# Mutating a minibinder against the bS18 alanine N-acetyltransferase

The target was the [ribosomal protein bS18]-alanine N-acetyltransferase, an enzyme that acetylates the amino terminus of a small-subunit ribosomal protein.

Target sequence: MPATPHDVAALAALHGASFHRGWDEAEFADMLGRTDTLVHVMRRGRAVVGFVASRIAADESEILSIALQPSERGRGLSGALLRSHLGHLAGRGVKTVFLDVEEHNRPALALYARLGFRQVGRRERYYRDPAGAQTAALVLRRDLW

Starting binder, 63 residues: ELTPEEKEADEFADELLDWYIRKVRQSQRQYGTATEEALESYREELRARFKEKFPNVDYEFFF

Computed backbone of the complex, before any changes:
């Protein structure tokens, strides 16, 4: 479901817990105010348990970030969140979706492949893992036909 | 791990997403856009079709 301004604190908390450089409340508030972004949340009751954010340019989009609460991972909820998001992107006129994913993230790669993404590129030395080793990003694409 | 019924529901959810995207594209080709009312109508139909085929599976696990 679409994120609202009431979700800003929960989004910042979830992003900060999920990524090394977290986005703060101001960044999420700005994102929710932009016409070229689409942010969805997944809720359990009143709690935000996941989100996905995309930037839209004309008929293309890029998934900027996606995360679930650690306690919700491994239950298939990423598929639900991503399916809903892809449907809404199609409704916004988006025809092509891109994302970058770390080359060793096997669960994410399996999910994206199942949801119709395919690899179209690779960015060498794009990520740095906690041990400092650099890894590649795979560039994935899904068409919304 | 998904149960056998849940794996079947997951595959059907992918089929319904593809159907939804086709409905959206048809509306966009015919009218230049799809209204929020039309999009909501397509989502309601998708939900109804899923729940009819998998009444004992939690729809929110797949959408």
């Amino acid at each position: 479901m679409p994120a609202t301004p009431h979700d800003v604190a929960a989004l910042a908390a979830l992003h900060g817990a999920s990524f090394h450089r977290g986005w703060d409340e101001a960044e999420f508030a700005d994102m929710l105010g932009r016409t070229d972004t689409l942010v969805h949340v997944m809720r359990r009751g009143r709690a935000v348990v996941g989100f996905v954010a995309s930037r839209i340019a004309a008929d293309e989009s890029e998934i900027l970030s996606i995360a679930l609460q650690p306690s919700e991972r491994g239950r298939g909820l990423s598929g639900a969140l991503l399916r809903s998001h892809l449907g809404h992107l199609a409704g916004r006129g988006v025809k092509t979706v891109f994302l970058d994913v770390e080359e060793h993230n096997r669960p994410a790669l399996a999910l994206y492949a199942r949801l119709g993404f395919r690899q179209v590129g690779r960015r060498e030395r794009y990520y740095r893992d906690p041990a400092g080793a650099q890894t590649a990003a795979l560039v994935l694409r899904r068409d919304l036909w | 791990e998904l149960t056998p019924e849940e794996k079947e529901a997951d595959e059907f959810a992918d089929e319904l997403l593809d159907w939804y995207i086709r409905k959206v594209r048809q509306s966009q080709r015919q009218y230049g856009t799809a209204t929020e009312e039309a999009l909501e109508s397509y989502r309601e139909e998708l939900r109804a079709r899923f729940k009819e085929k998998f009444p004992n599976v939690d729809y929110e696990f797949f959408f």

The site ran along a target helix carrying Arg83, Gly87, Ala90 and Gly91. Around it lay a loop containing Arg75, a helical Arg114, Arg142 on a strand, and Leu144 and Trp145 at the end of the chain. The starting binder faced this surface mainly with its first helix, with further contacts from its second helix and its C-terminal loop.

All structures and outcomes here were computer predictions, and none was measured. Each mutant was made from the best design so far, called the parent sequence, and compared with it.

## Mutant 1: L17F, Y20H and R25D

L17F, Y20H and R25D together were predicted to be strongly unfavorable. In the parent's first helix, Leu17 lay against target Arg83, Tyr20 covered target Gly87, and Arg25 hydrogen-bonded to the target backbone at Ala90, Val94 and Leu144. The mutant could not be placed reliably. Aspartate cannot donate hydrogen bonds as arginine does, but the three mutations could not be judged separately.

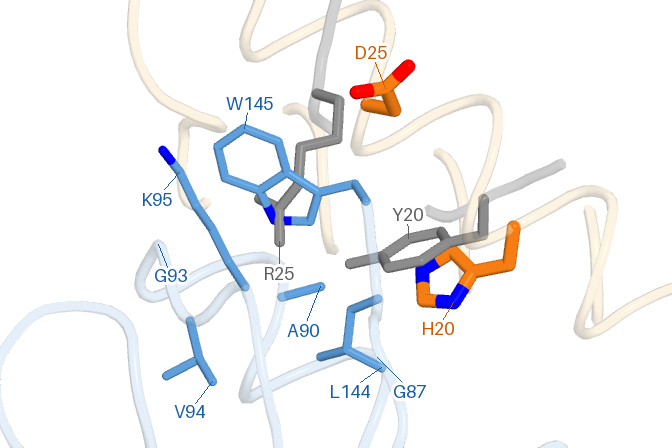
R25D and Y20H near target Gly87, Ala90, Val94 and Leu144, with old side chains gray, new ones orange and target residues blue. The close-ups each come from a single predicted structure, whose polar contacts are dashed; a bond that most other predictions lack is treated as absent in the text.

## Mutant 2: L17V

With L17V applied, predicted binding was reduced. The binder's Leu17 had rested on target Arg83, and the valine mutant had no dependable bound structure. Valine is shorter, and its β-branching suits helices less well, so either reach or helix stability may have suffered.

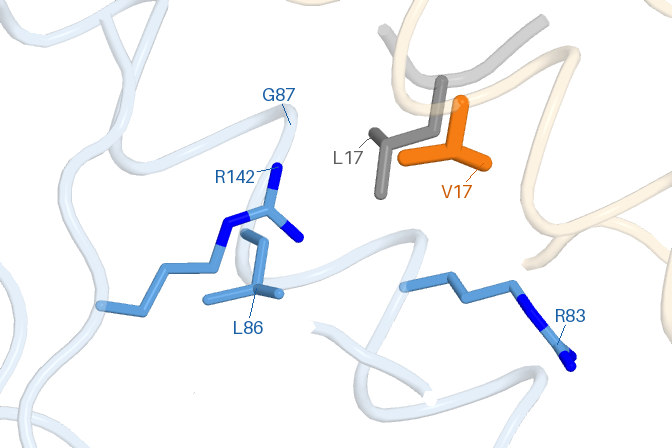
L17V with target Arg83, Leu86, Gly87 and Arg142.

## Mutant 3: L39M

What L39M did to modelled binding was essentially nothing, and it was not kept. From the binder's second helix, methionine touched target Gly91 just as leucine had. The two are nonpolar and similar in size, which probably made them interchangeable here.

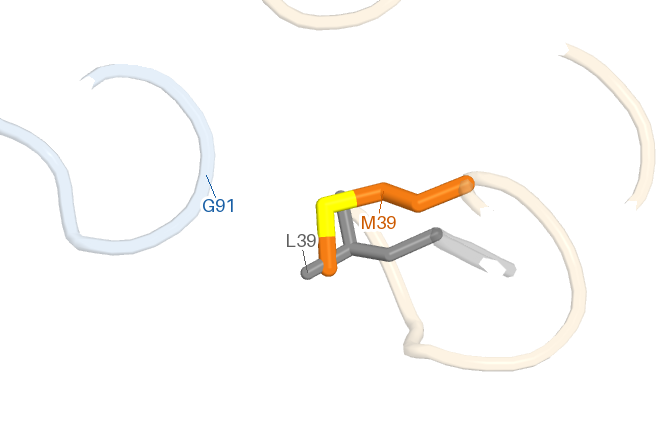
L39M beside target Gly91.

## Mutant 4: Y20F, R25Q and R43M

The Y20F, R25Q and R43M mutant was expected to bind less strongly than the parent sequence. The binder gave up the hydroxyl of Tyr20, which sat over target Gly87, the backbone-binding group of Arg25, and the charge of Arg43, a second-helix residue that only grazed target His88. Its placement was uncertain, and no one mutation could be singled out.

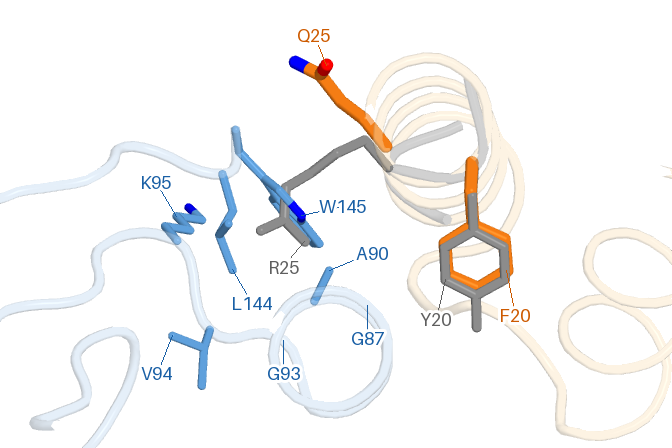
R25Q and Y20F with target Gly87, Ala90, Val94 and Leu144.

## Mutant 5: R25Q

The binder bearing R25Q alone was predicted to hold the target less well than its parent, and no trustworthy complex emerged. Glutamine can donate hydrogen bonds, but it is shorter than arginine and uncharged. In this parent it presumably could not replace the bonds from binder Arg25 to the target backbone at Ala90, Val94 and Leu144.

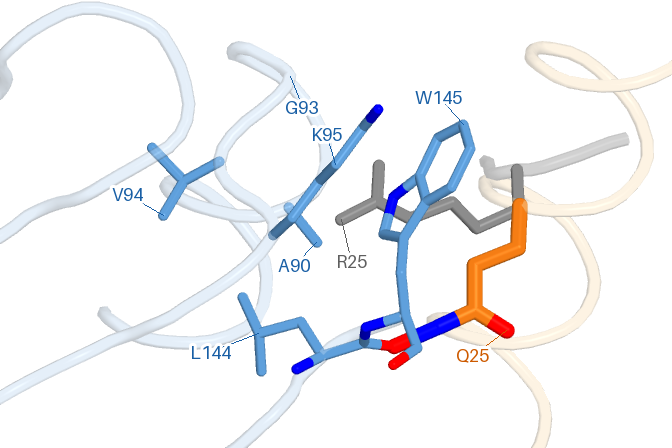
R25Q near target Ala90, Val94, Leu144 and Trp145.

## Mutant 6: D14W

D14W was computed to be unfavorable for binding. Asp14, in the binder's first helix, had formed a salt bridge with target Arg83, whereas the mutant's position on the target was unresolved. Tryptophan can stack against arginine, but here that apparently did not make up for losing the negative charge and adding bulk.

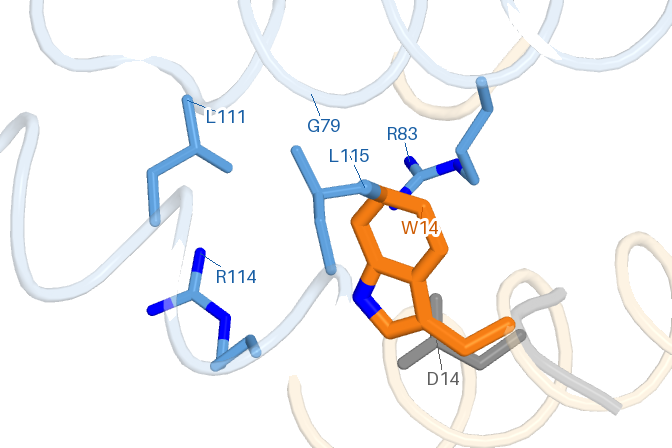
D14W with target Arg83, Leu111, Arg114 and Leu115.

## Mutant 7: D14K, Q28L and L39M

With D14K, Q28L and L39M applied, binding was presumably reduced. D14K put a positive charge where the binder had paired with target Arg83, and Q28L removed the amide that bonded to the backbone of target Ala90. The complex could not be modelled with confidence. L39M had been neutral alone, so suspicion fell on the other two, without deciding between them.

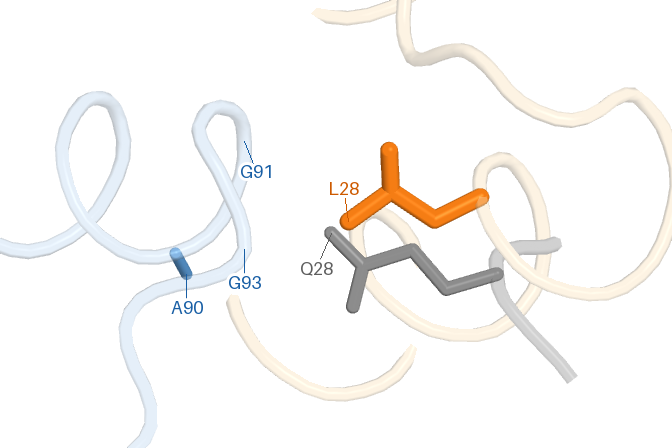
Q28L near target Ala90, Gly91 and Gly93.

## Mutant 8: Y20N

The predicted effect of Y20N was to weaken binding. The ring of binder Tyr20 had lain over target Gly87, and the mutant found no well-defined position. Glycine leaves a flat patch on a helix that a broad ring can cover, and the small, polar asparagine probably left it bare.

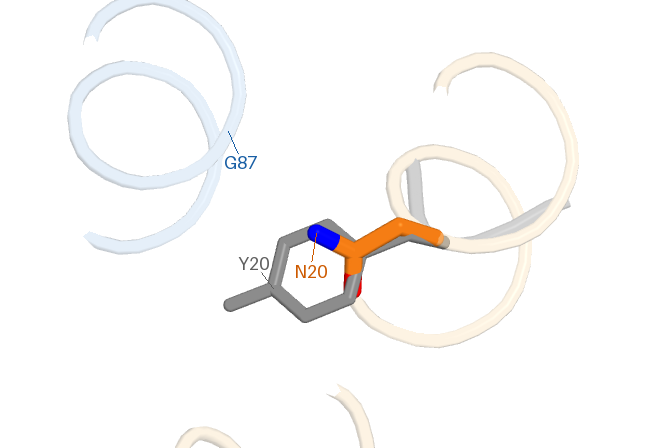
Y20N beside target Gly87.

## Mutant 9: D10P, F62Y and F63E

The D10P, F62Y and F63E mutant probably bound less strongly, according to the prediction. In the parent, Asp10 formed salt bridges with target Arg83 and Arg114. In the binder's C-terminal loop, the Phe62 backbone bonded to that same Arg83 and Phe63 leaned on it. The mutant's bound structure was unreliable. Proline removes the charge and can distort a helix, but its share of the loss was unknown.

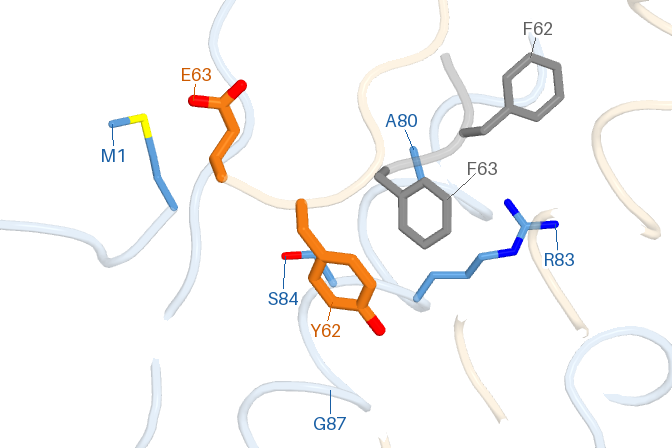
F62Y and F63E, laid onto the parent's pose, with target Ala80, Arg83, Ser84 and Gly87.

## Mutant 10: L39Q

The binder bearing L39Q was predicted to grip the target better, and it became the parent sequence. Gln39 touched target Gly91 as leucine had, while binder Ile21 gained a contact with target Ala90. A neutral polar group may suit this spot beside exposed backbone, or the binder may have settled a little differently. The contacts did not establish the cause.

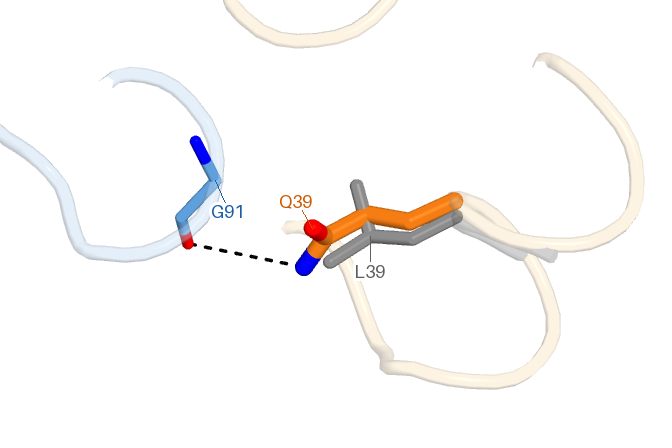
L39Q beside target Gly91.

## Mutant 11: V24T

V24T was modelled as strongly unfavorable. Val24, in the binder's first helix, had sat snugly on target Ala90, but threonine scarcely reached it. A new contact between binder Phe61 and target Gly76 did not compensate. Threonine has nearly the shape of valine, with a hydroxyl replacing one methyl, so the result suggested that this position needed a nonpolar surface.

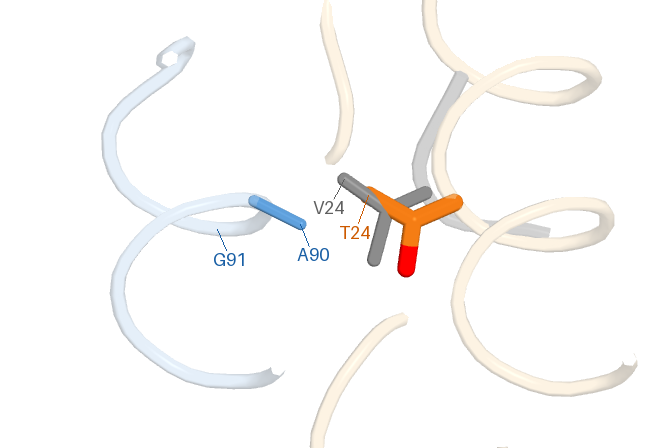
V24T with target Ala90 and Gly91.

## Mutant 12: E1D

With E1D applied, predicted binding was maintained, and the parent sequence stayed unchanged. The binder's N-terminal glutamate had brushed target Gly74 and Arg75, while aspartate brushed only Gly74. Elsewhere, binder Arg25 came to touch target Lys95. Shortening an acid so loosely engaged probably mattered little.

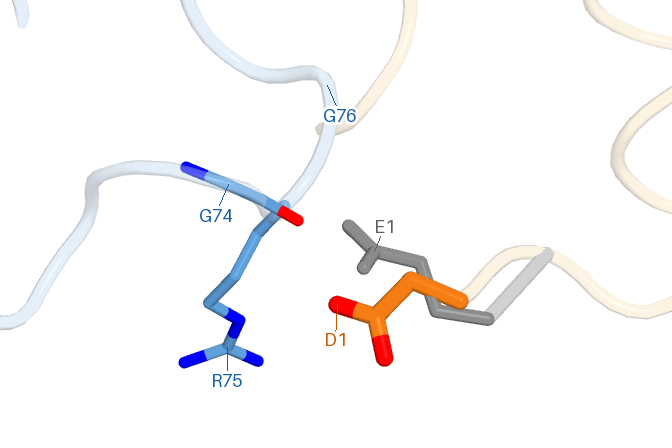
E1D near target Gly74, Arg75 and Gly76.

## Mutant 13: Q39D

What Q39D did to computed binding was to reduce it sharply. Binder Gln39 had rested on target Gly91, and the mutant could not be positioned with any certainty. Leucine, methionine and glutamine, all longer and uncharged, had been accommodated here. Aspartate may have been too short, costly to strip of water, or disruptive to the second helix.

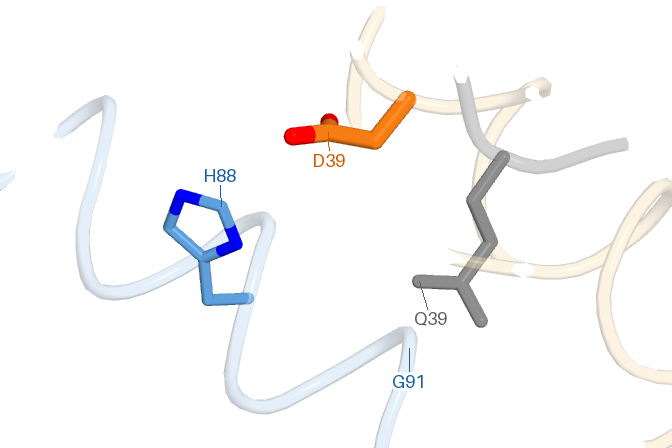
Q39D with target His88 and Gly91.

## Mutant 14: F61Q

The F61Q mutant was predicted to bind far more strongly, and it became the parent sequence. In the binder's C-terminal loop, Phe61 had leaned on target Leu77, whereas Gln61 hydrogen-bonded to the backbone of target Arg75. An exposed loop backbone offers polar partners that an amide can use and a phenyl ring cannot, which probably explained part of the gain.

Contacts shifted elsewhere too. Binder Leu2 met target Arg75, and binder Asp14 added a salt bridge to target Arg114. Binder Arg25, however, now lay close to the like charge of target Lys95.

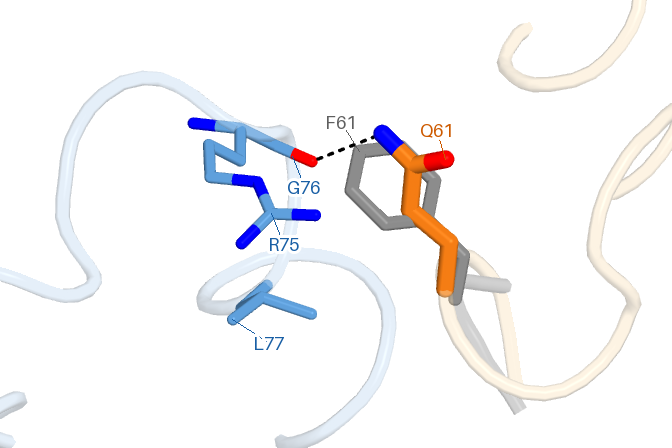
F61Q with target Arg75, Gly76 and Leu77.

## Mutant 15: L2D

The binder bearing L2D was expected to stick far less well than its parent. Leu2, in the binder's N-terminal loop, had lain along target Arg75, and the mutant yielded no convincing complex. An acid might seem a natural partner for arginine, but arginine also has a hydrocarbon stem. The result suggested that nonpolar contact was worth more here than an opposite charge.

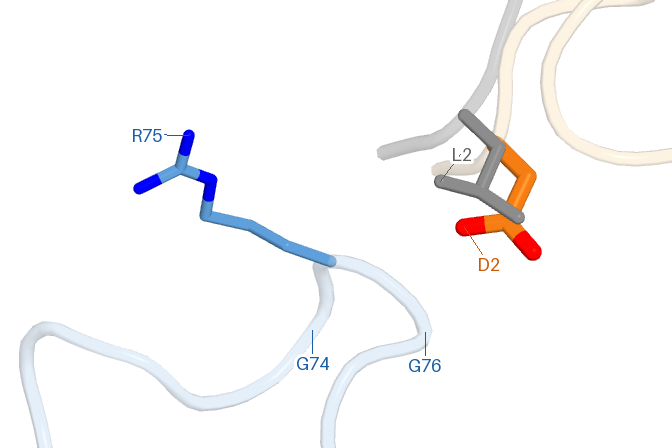
L2D near target Gly74, Arg75 and Gly76.

## Mutant 16: R25A, Q28I and F63L

R25A, Q28I and F63L together were predicted to be favorable, and all three entered the parent sequence. Binder Arg25 had touched target Lys95, Leu144 and Trp145 and bonded to the Leu144 backbone, while binder Gln28 had bonded to the backbone of target Ala90. Afterwards Ala25, Ile28 and the binder's unchanged Arg29 all lay against target Trp145. At the binder's C-terminus, Phe63 had rested on target Arg83, but Leu63 only skimmed target Ala80.

Nonpolar contact with the tryptophan and relief from repulsion near Lys95 may have outweighed the lost hydrogen bonds, although no mutation was isolated. R25Q had also removed the charge, but in an earlier parent and without these accompanying mutations.

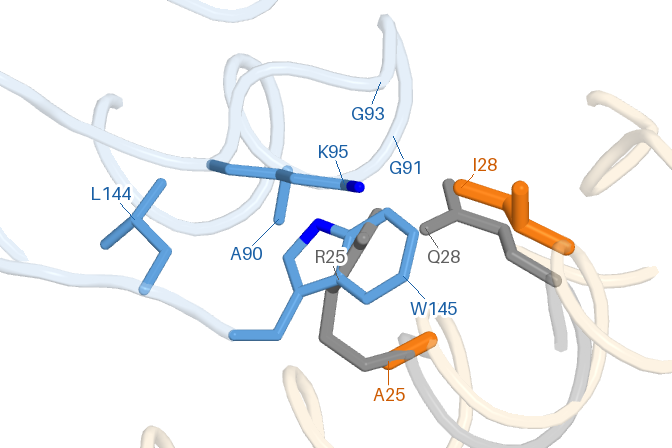
R25A and Q28I with target Ala90, Lys95, Leu144 and Trp145.

## Mutant 17: F62Y

With F62Y applied, modelled binding was reduced. Binder residue 62 kept its backbone hydrogen bond to target Arg83, and binder Arg43 gained a contact with target His88. However, binder Gln61 lost its bond to the backbone of target Arg75. The added hydroxyl may have shifted the loop, so that the cost fell on a neighbor.

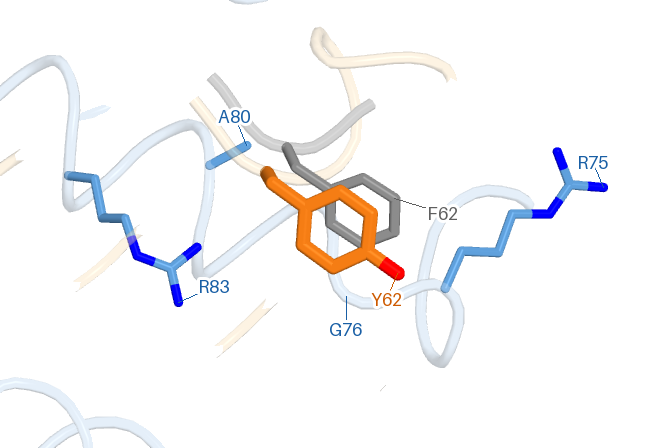
F62Y with target Arg75, Gly76, Ala80 and Arg83.

## The resulting design

The best design was mutant 16, which carried R25A, Q28I, L39Q, F61Q and F63L. Its interface was modelled with confidence, and its predicted binding was far better than that of the starting binder.

Final sequence: ELTPEEKEADEFADELLDWYIRKVAQSIRQYGTATEEAQESYREELRARFKEKFPNVDYEQFL

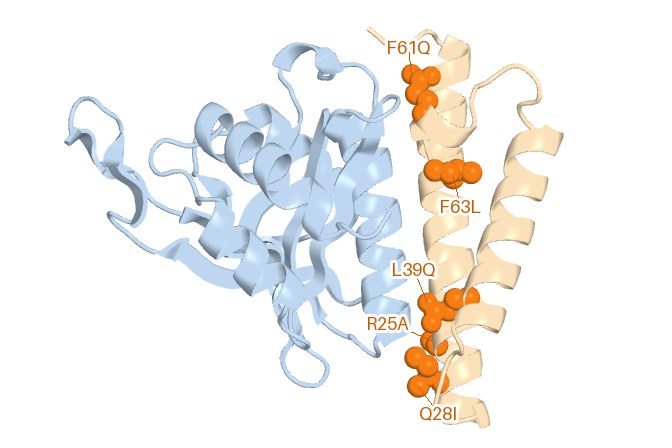
The whole final complex, with the target pale blue, the binder pale orange and side chains that differ from the start as orange spheres.

## What this target wants from a binder

The predictions favored a binder helix with acidic and nonpolar side chains in distinct places. Binder Asp10 and Asp14 paired with target Arg83 and Arg114, and binder Asp18 with target Arg142, although only Asp14 was mutated alone. Along the target helix, they favored leucine at binder position 17 against Arg83 and Leu86, tyrosine at 20 over Gly87, and valine at 24 on Ala90. Binder Ile21, Ala25, Ile28 and Arg29 gathered around target Trp145, with positions 25 and 28 supported only as part of a combined change.

At the edges, the predictions favored glutamine at binder position 39 beside target Gly91 and at 61 for the backbone of target Arg75. They also favored keeping binder Leu2 against that arginine and Phe62 next to Gln61.

They disfavored aspartate at binder positions 2 and 39, tryptophan in place of the acid at 14, the smaller valine at 17 and asparagine at 20, and an added hydroxyl at 24 or 62. While binder Arg25 was anchored to the target backbone, replacing it with glutamine alone was disfavored as well.